# Editing a helical minibinder against a DUF3305 protein

## The starting design

The starting design was a 64-residue minibinder modelled against a DUF3305 domain-containing protein from Hyphomicrobiales.

Target: MNADLIIPLAPIGSVVEWSDGNPRPPEHHVATLYHWKRNNGAGLLVRKFGETGQDCPGAAPFFMLRCENDLRTFSTGLAYRFRIASRPKIGSVRIFERNDPAALILHLADDRAAACSWLADNTAFSDAFTVEVTADELAADHVEGRTAA

Starting binder: MTPRQRERLLFLRALYAAARYNKSGNEDYLREAYEAADQLPDGSLEKANAFDFIQQTIELNAAQ

Backbone model:
Amino acid sequence: MNADLIIPLAPIGSVVEWSDGNPRPPEHHVATLYHWKRNNGAGLLVRKFGETGQDCPGAAPFFMLRCENDLRTFSTGLAYRFRIASRPKIGSVRIFERNDPAALILHLADDRAAACSWLADNTAFSDAFTVEVTADELAADHVEGRTAA
Amino acid sequence: MTPRQRERLLFLRALYAAARYNKSGNEDYLREAYEAADQLPDGSLEKANAFDFIQQTIELNAAQ
């Protein structure tokens, strides 16, 4: 799908893939493989802007993926093919660095118990804020223009 | 404000400015984006991401 569709369709915590359509080069072509990996990969959707246009007036929409050893930011209008490989499940828990609009998602835990364990192992985030994925949230995301009318 | 909070604000300032440059083509936003990104710690993922995103917006703007 086009990059423009990630913002309305993918909840924070989704796994999003991007590709330029080129096959993976041989491992011994180190520079070519490095460049290919910049244009083909997957990451956790940690932030998106421009969903309503109220977040950042006068700015083109963009979204951010957390990858294994990288943080990538993508403008809408890029020619990559995007795919939503997975969405957050009901009962999973988003963990944010703090409760504000600028905070990034740090982790998506499978459930509340997993979120508690993650926070216990990551005490540097004293202001961490958790948000559980609910059935109401996912229903609102997938309603065809009919949300609580 | 902690140094970590300041770094995150600089990071987001760079991204917002680059995104405004992408929409408007106004070079003042491009300069703002570079100025904010330059203040991030050398070797940080945020600094690398900010410069990569700025370059992406330049290429998108030039293709229009």

Binder helix 1 lay across target Phe49, Phe62 and Met64 and reached the target's Pro57–Ala60 loop. Helix 3 followed the target strand from Leu71 to Ser75. All structures and outcomes here were computed, and none was confirmed by experiment.

## p.Leu45Met/p.Leu60Arg

In helix 3, binder Leu45 grazed target Asn69 and Asp70, while Leu60 rested on target Leu78. Next to the starting design, this mutant was predicted to bind far worse. Met45 packed against target Asp70 and Leu71, but Arg60 only skimmed target Thr76 and Gly77. Losing the leucine pairing may have mattered, though neither edit was tested alone.

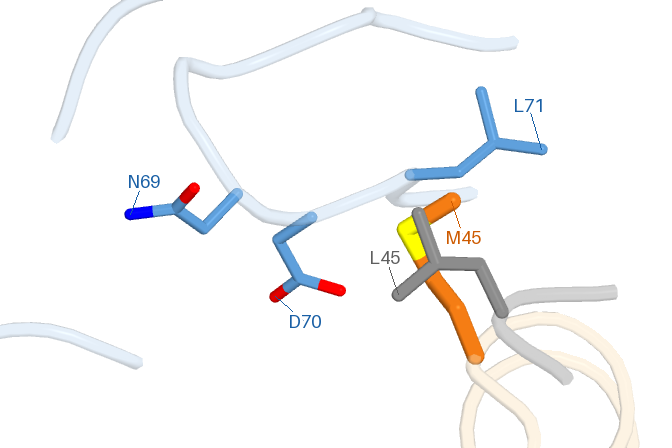
p.Leu45Met, with the old side chain gray, the new one orange, and target Asn69, Asp70 and Leu71 blue. Dashes in these pictures mark polar contacts in a single prediction; the text counts only contacts that most of the models share.

## p.Asn22Gln

Binder Asn22, late in helix 1, touched target Ala60. With the running best as the baseline, p.Asn22Gln raised predicted affinity. Gln22 kept that contact and hydrogen-bonded to target Ser75, probably because an extra methylene brought its amide within reach. The edit was carried forward.

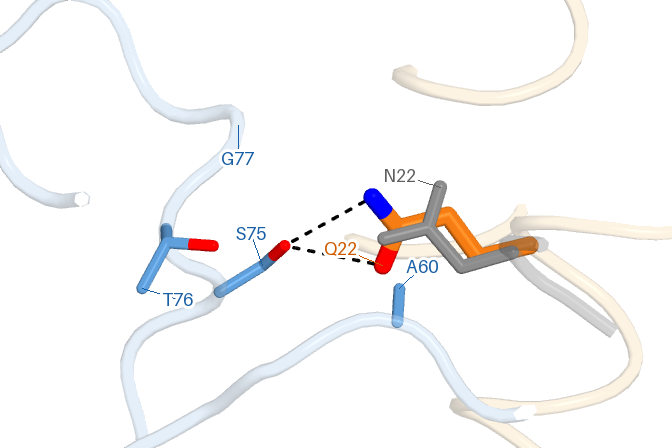
p.Asn22Gln beside target Ala60 and Ser75.

## p.Phe53Leu

Binder Phe53, in helix 3, lay against target Phe62, Thr73 and Ser75. Introduced into the binder, p.Phe53Leu severely compromised predicted affinity. The mutant could not be placed reliably on the target, suggesting that leucine could not replace the broad aromatic ring.

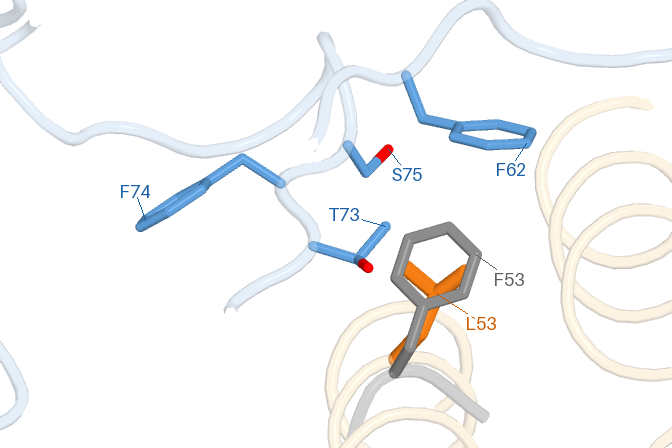
p.Phe53Leu beside target Phe62, Thr73 and Ser75.

## p.Tyr16Ala/p.Asn49Ala

In helix 1, binder Tyr16 touched target Phe49 and Cys56. In helix 3, binder Asn49 contacted target Leu71 and Arg72, hydrogen-bonding to the target's Leu71 backbone and Thr73. Together, the edits were predicted to favor complex formation, and both were kept.

Ala16 made only glancing contacts, while Ala49 and now binder Glu46 rested on target Leu71. Smaller side chains may have let the helices settle better despite the lost hydrogen bonds, but neither edit could be credited alone.

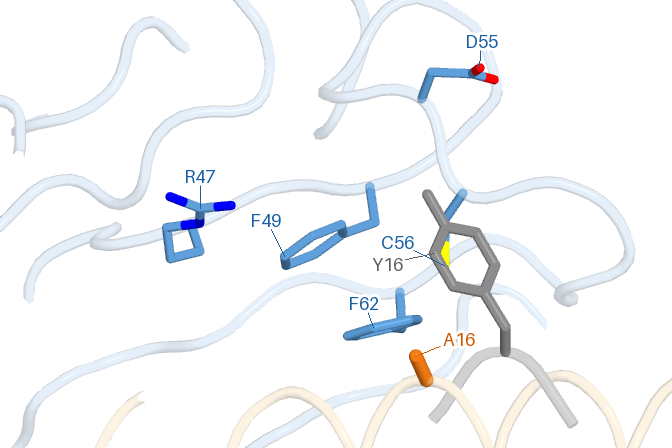
p.Tyr16Ala beside target Phe49, Cys56 and Phe62.

## p.Arg8His

Binder Arg8, in helix 1, had initially paired with target Glu97, but in the running best it touched only target Leu104. When p.Arg8His was introduced, the modelled complex was tighter.

His8 hydrogen-bonded to target Arg98 and packed against target Ala102 and Leu104, while binder Arg4 gained a salt bridge to target Glu97. A compact, largely neutral ring plausibly suited a neighboring arginine better than another positive charge did. This mutant became the running best.

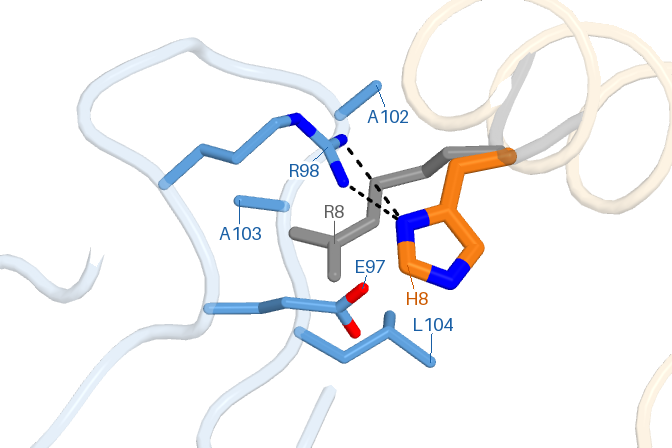
p.Arg8His near target Glu97, Arg98, Ala102 and Leu104, with the old binder laid onto the new pose.

## p.Arg4Asp

Binder Arg4, early in helix 1, paired with target Glu97 close to target Arg98. The model estimated that p.Arg4Asp greatly diminished binding. Asp4 found no stable partner, and binder His8 lost its hydrogen bond to target Arg98, though it gained one to the target's Ala102 backbone. Losing the salt bridge was the likely cause.

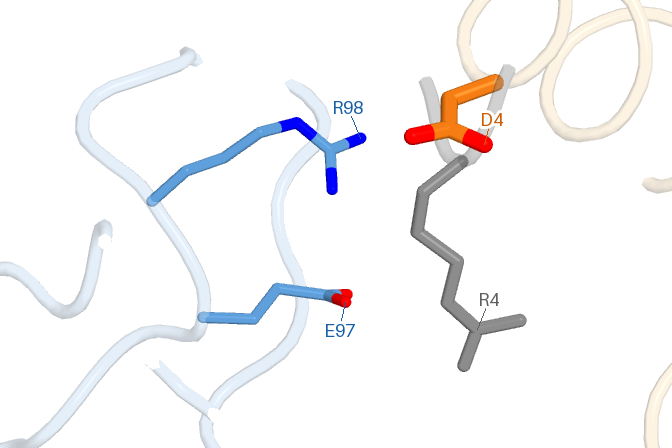
p.Arg4Asp beside target Glu97 and Arg98.

## p.Phe11Arg

Binder Phe11, in helix 1, covered target Met64 and Leu71. The edit was predicted to strongly disfavor complex formation. Arg11 merely brushed those residues and target Leu104, presumably because a charged side chain made a poor cover for a hydrophobic patch.

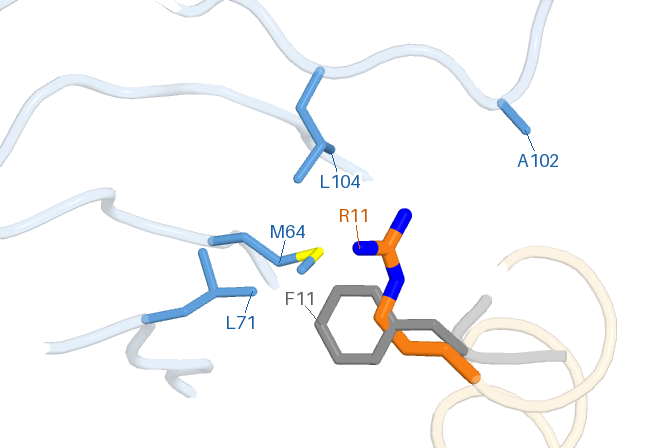
p.Phe11Arg beside target Met64, Leu71 and Leu104.

## p.Asp52Tyr/p.Phe53Lys

In helix 3, binder Asp52 formed salt bridges with target Arg38 and Arg72, and Phe53 met target Phe62, Thr73 and Ser75. Next to the running best, this mutant was expected to bind far worse. No dependable binding arrangement emerged. Removing both the acid and the ring probably hurt, although their shares could not be separated.

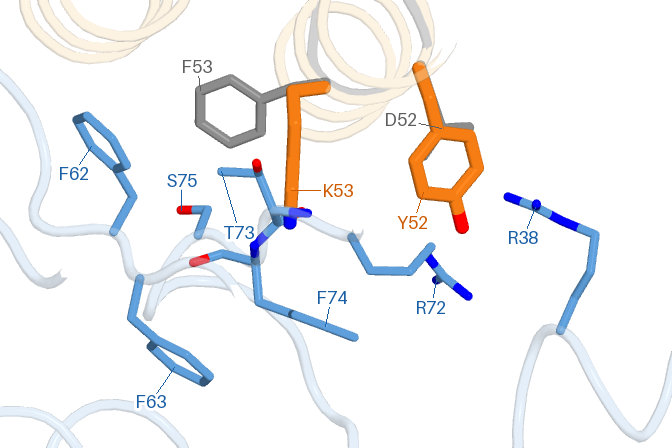
p.Asp52Tyr/p.Phe53Lys laid onto the earlier design's pose, near target Arg38, Phe62 and Arg72.

## p.Leu12Ile

Binder Leu12, in helix 1, contacted target Arg47, Phe49 and Ala102. Measured against the running best, p.Leu12Ile lowered computed affinity. Ile12 retained the first two contacts but lost target Ala102, and binder Asp52 lost its bridge to target Arg72. Branching nearer the backbone may have fitted less well.

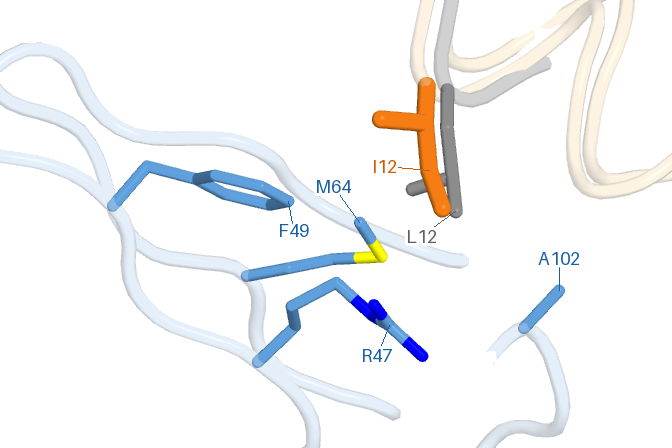
p.Leu12Ile beside target Arg47, Phe49 and Ala102.

## p.Leu45Phe/p.Glu46Val

Binder Leu45 skimmed target Asn69 through Leu71, and Glu46 leaned on target Leu71. Introduced together, these edits left predicted affinity badly compromised. Phe45 met target Asn69, Val46 had no lasting contact, and packing thinned early in helix 1. Either edit might have shifted how the binder sat.

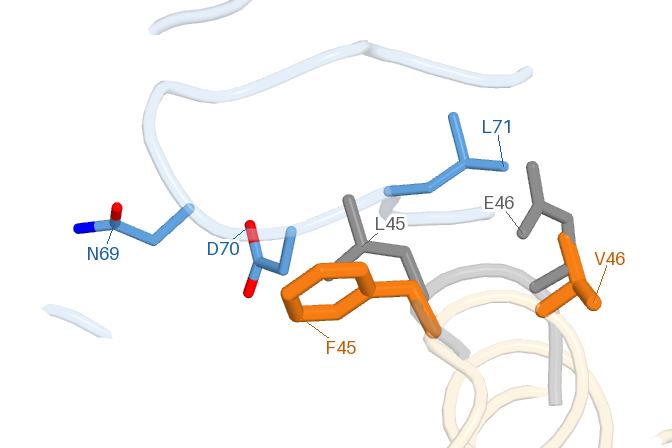
p.Leu45Phe/p.Glu46Val beside target Asn69, Asp70 and Leu71.

## p.Arg4Asn

This edit put a neutral amide where binder Arg4 paired with target Glu97. It was predicted to disfavor complex formation heavily. Asn4 only grazed target Arg98, suggesting that losing the long, positive side chain was costly even without charge reversal.

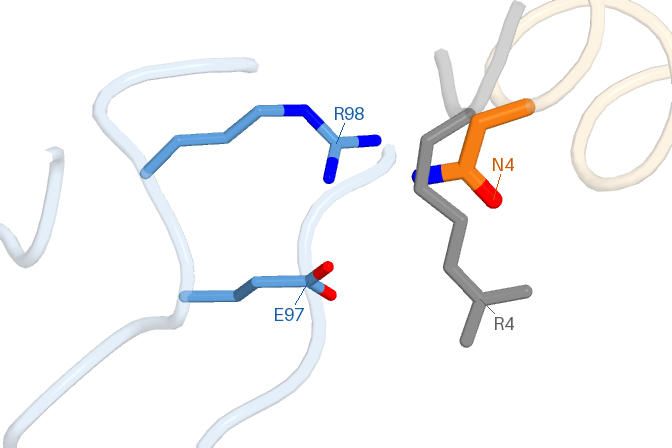
p.Arg4Asn beside target Glu97 and Arg98.

## p.Ala49Val

Binder Ala49 sat against target Leu71. When p.Ala49Val was introduced, the modelled complex was much weaker. Val49 touched the same residue, so local contacts did not explain the result. Binder Arg4, Gln5 and His8 lost contacts, perhaps because the added bulk displaced the binder.

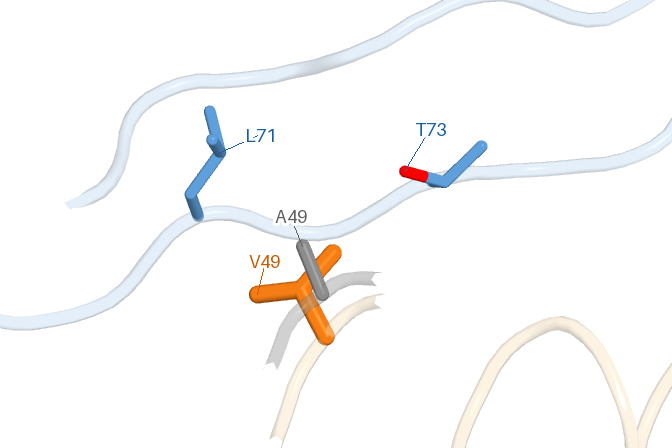
p.Ala49Val beside target Leu71 and Thr73.

## p.Gln22Phe

Binder Gln22 touched target Ala60 and hydrogen-bonded to target Ser75. The model estimated that p.Gln22Phe sharply diminished binding. Phe22 lay against target Ala60 and Gly77, but this packing apparently could not replace the hydrogen bond.

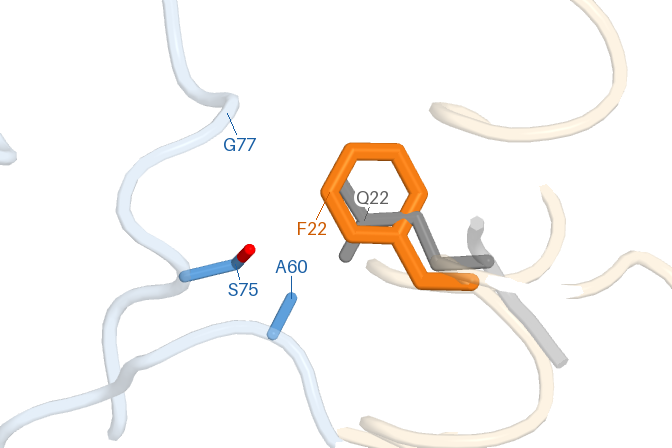
p.Gln22Phe beside target Ala60, Ser75 and Gly77.

## p.His8Arg/p.Ala16Ile

Binder His8 engaged target Arg98, Ala102 and Leu104, while Ala16 scarcely reached the target. Next to the running best, this mutant was predicted to bind far worse. Arg8 paired with target Glu97, and Ile16 contacted target Phe49, Cys56 and Phe62. Losing histidine's interactions may have outweighed these gains, though isoleucine could also have contributed.

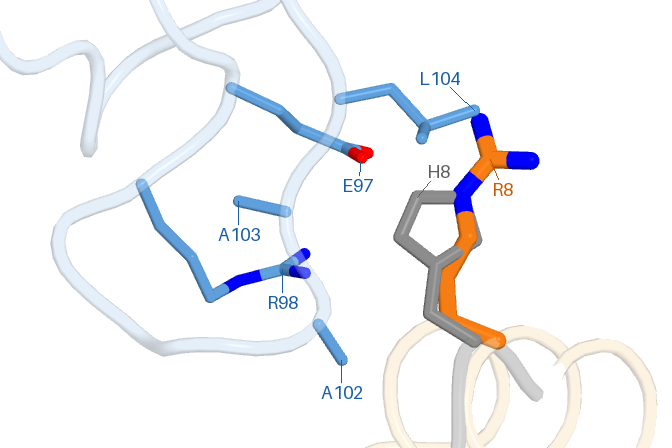
p.His8Arg beside target Glu97, Arg98 and Leu104.

## p.His8Arg/p.Asp52His

Binder His8 hydrogen-bonded to target Arg98, and Asp52 bridged target Arg38 and Arg72. With the running best as the baseline, the edits greatly lowered predicted affinity. Arg8 paired with target Glu97 but approached target Arg66 and Arg98. His52 still touched both of its arginine partners, without salt bridges. Poorer charge matching at either site was a plausible cause.

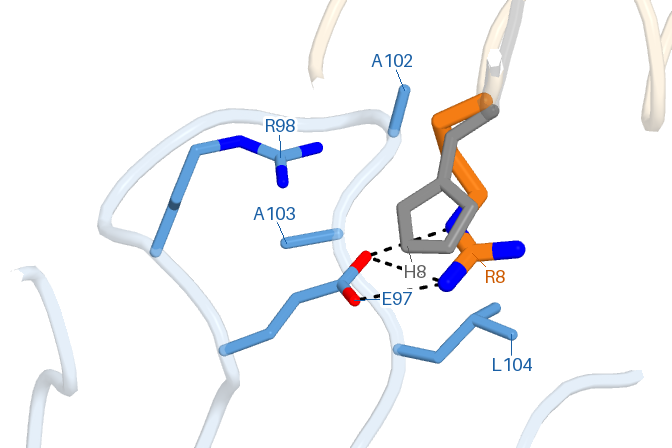
p.His8Arg beside target Glu97, Arg98 and Ala102.

## p.Gln22Tyr/p.Leu45Ala

Binder Gln22 bonded to target Ser75, while Leu45 lightly touched target Asn69 through Leu71. Introduced into the binder, these edits gave a greatly compromised computed affinity. Tyr22 met target Ala60 and Gly77 without the hydrogen bond, and Ala45 made no consistent contact. The resemblance to p.Gln22Phe pointed to position 22, without excluding position 45.

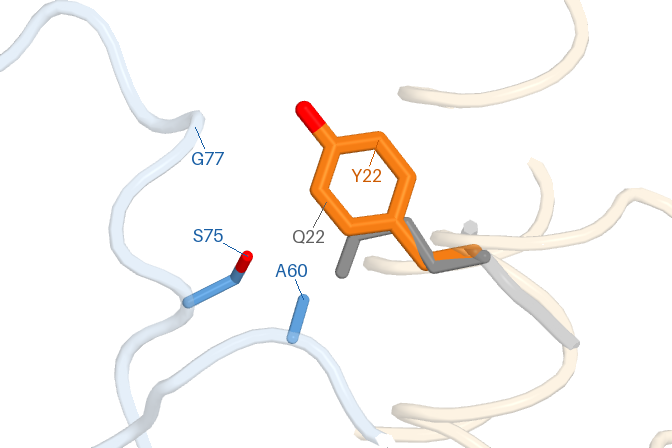
p.Gln22Tyr beside target Ala60, Ser75 and Gly77.

## p.Glu46Phe

Binder Glu46, in helix 3, rested on target Leu71. The edit was expected to disfavor complex formation. Phe46 kept that contact and reached target Leu104, which binder His8 no longer touched. The ring may have competed with histidine for that surface.

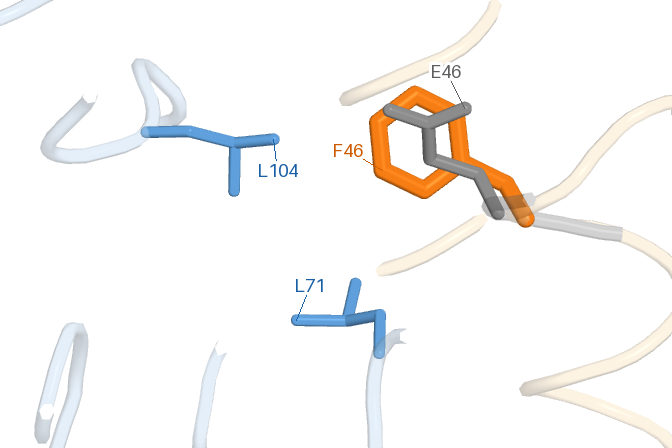
p.Glu46Phe beside target Leu71 and Leu104.

## p.Arg4Glu

Binder Arg4 formed the salt bridge to target Glu97. When p.Arg4Glu was introduced, the predicted complex was much weaker. Glu4 only brushed target Ala124, and binder His8 lost its hydrogen bond. As with aspartate and asparagine, the missing positive charge was the likely reason.

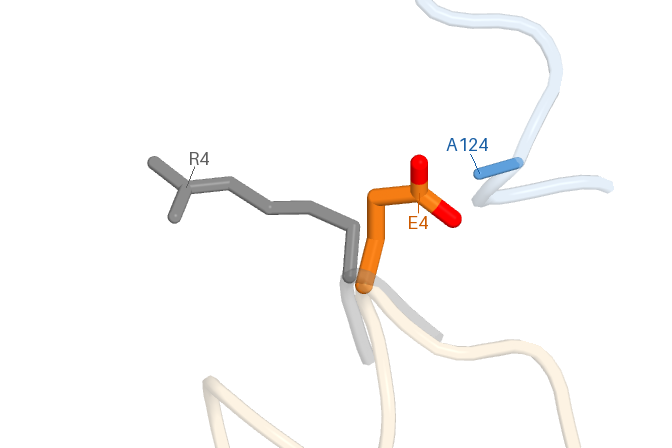
p.Arg4Glu near target Ala124, with the old binder laid onto the new pose.

## The final design

The overall best carried p.Arg8His/p.Tyr16Ala/p.Asn22Gln/p.Asn49Ala. It was predicted to bind far better than the start, with a confidently modelled interface.

Final binder: MTPRQREHLLFLRALAAAARYQKSGNEDYLREAYEAADQLPDGSLEKAAAFDFIQQTIELNAAQ

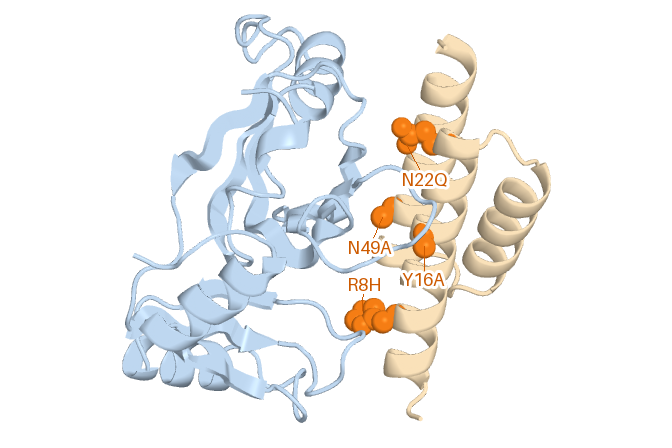
The final complex, with the target pale blue, the binder pale orange and the side chains that differ from the start as orange spheres.

## What this target wanted from a binder

The predictions favored a hydrophobic center: binder Phe11 on target Met64 and Leu71, Phe53 on target Phe62, and leucine over isoleucine at position 12. Around it they favored well-matched polar groups, with binder Arg4 facing target Glu97, His8 beside target Arg98, and Gln22 reaching target Ser75. Binder Asp52 appeared to suit target Arg38 and Arg72, though it was never edited alone. Binder Ala19, Arg20 and Gln56 hydrogen-bonded to the target backbone but went untested.

The predictions also favored alanines at binder positions 16 and 49, introduced as a pair. They disfavored removing the central aromatic rings, losing the positive charge at 4, placing valine at 49, or adding rings at 22 or 46, even where a larger side chain made new contacts.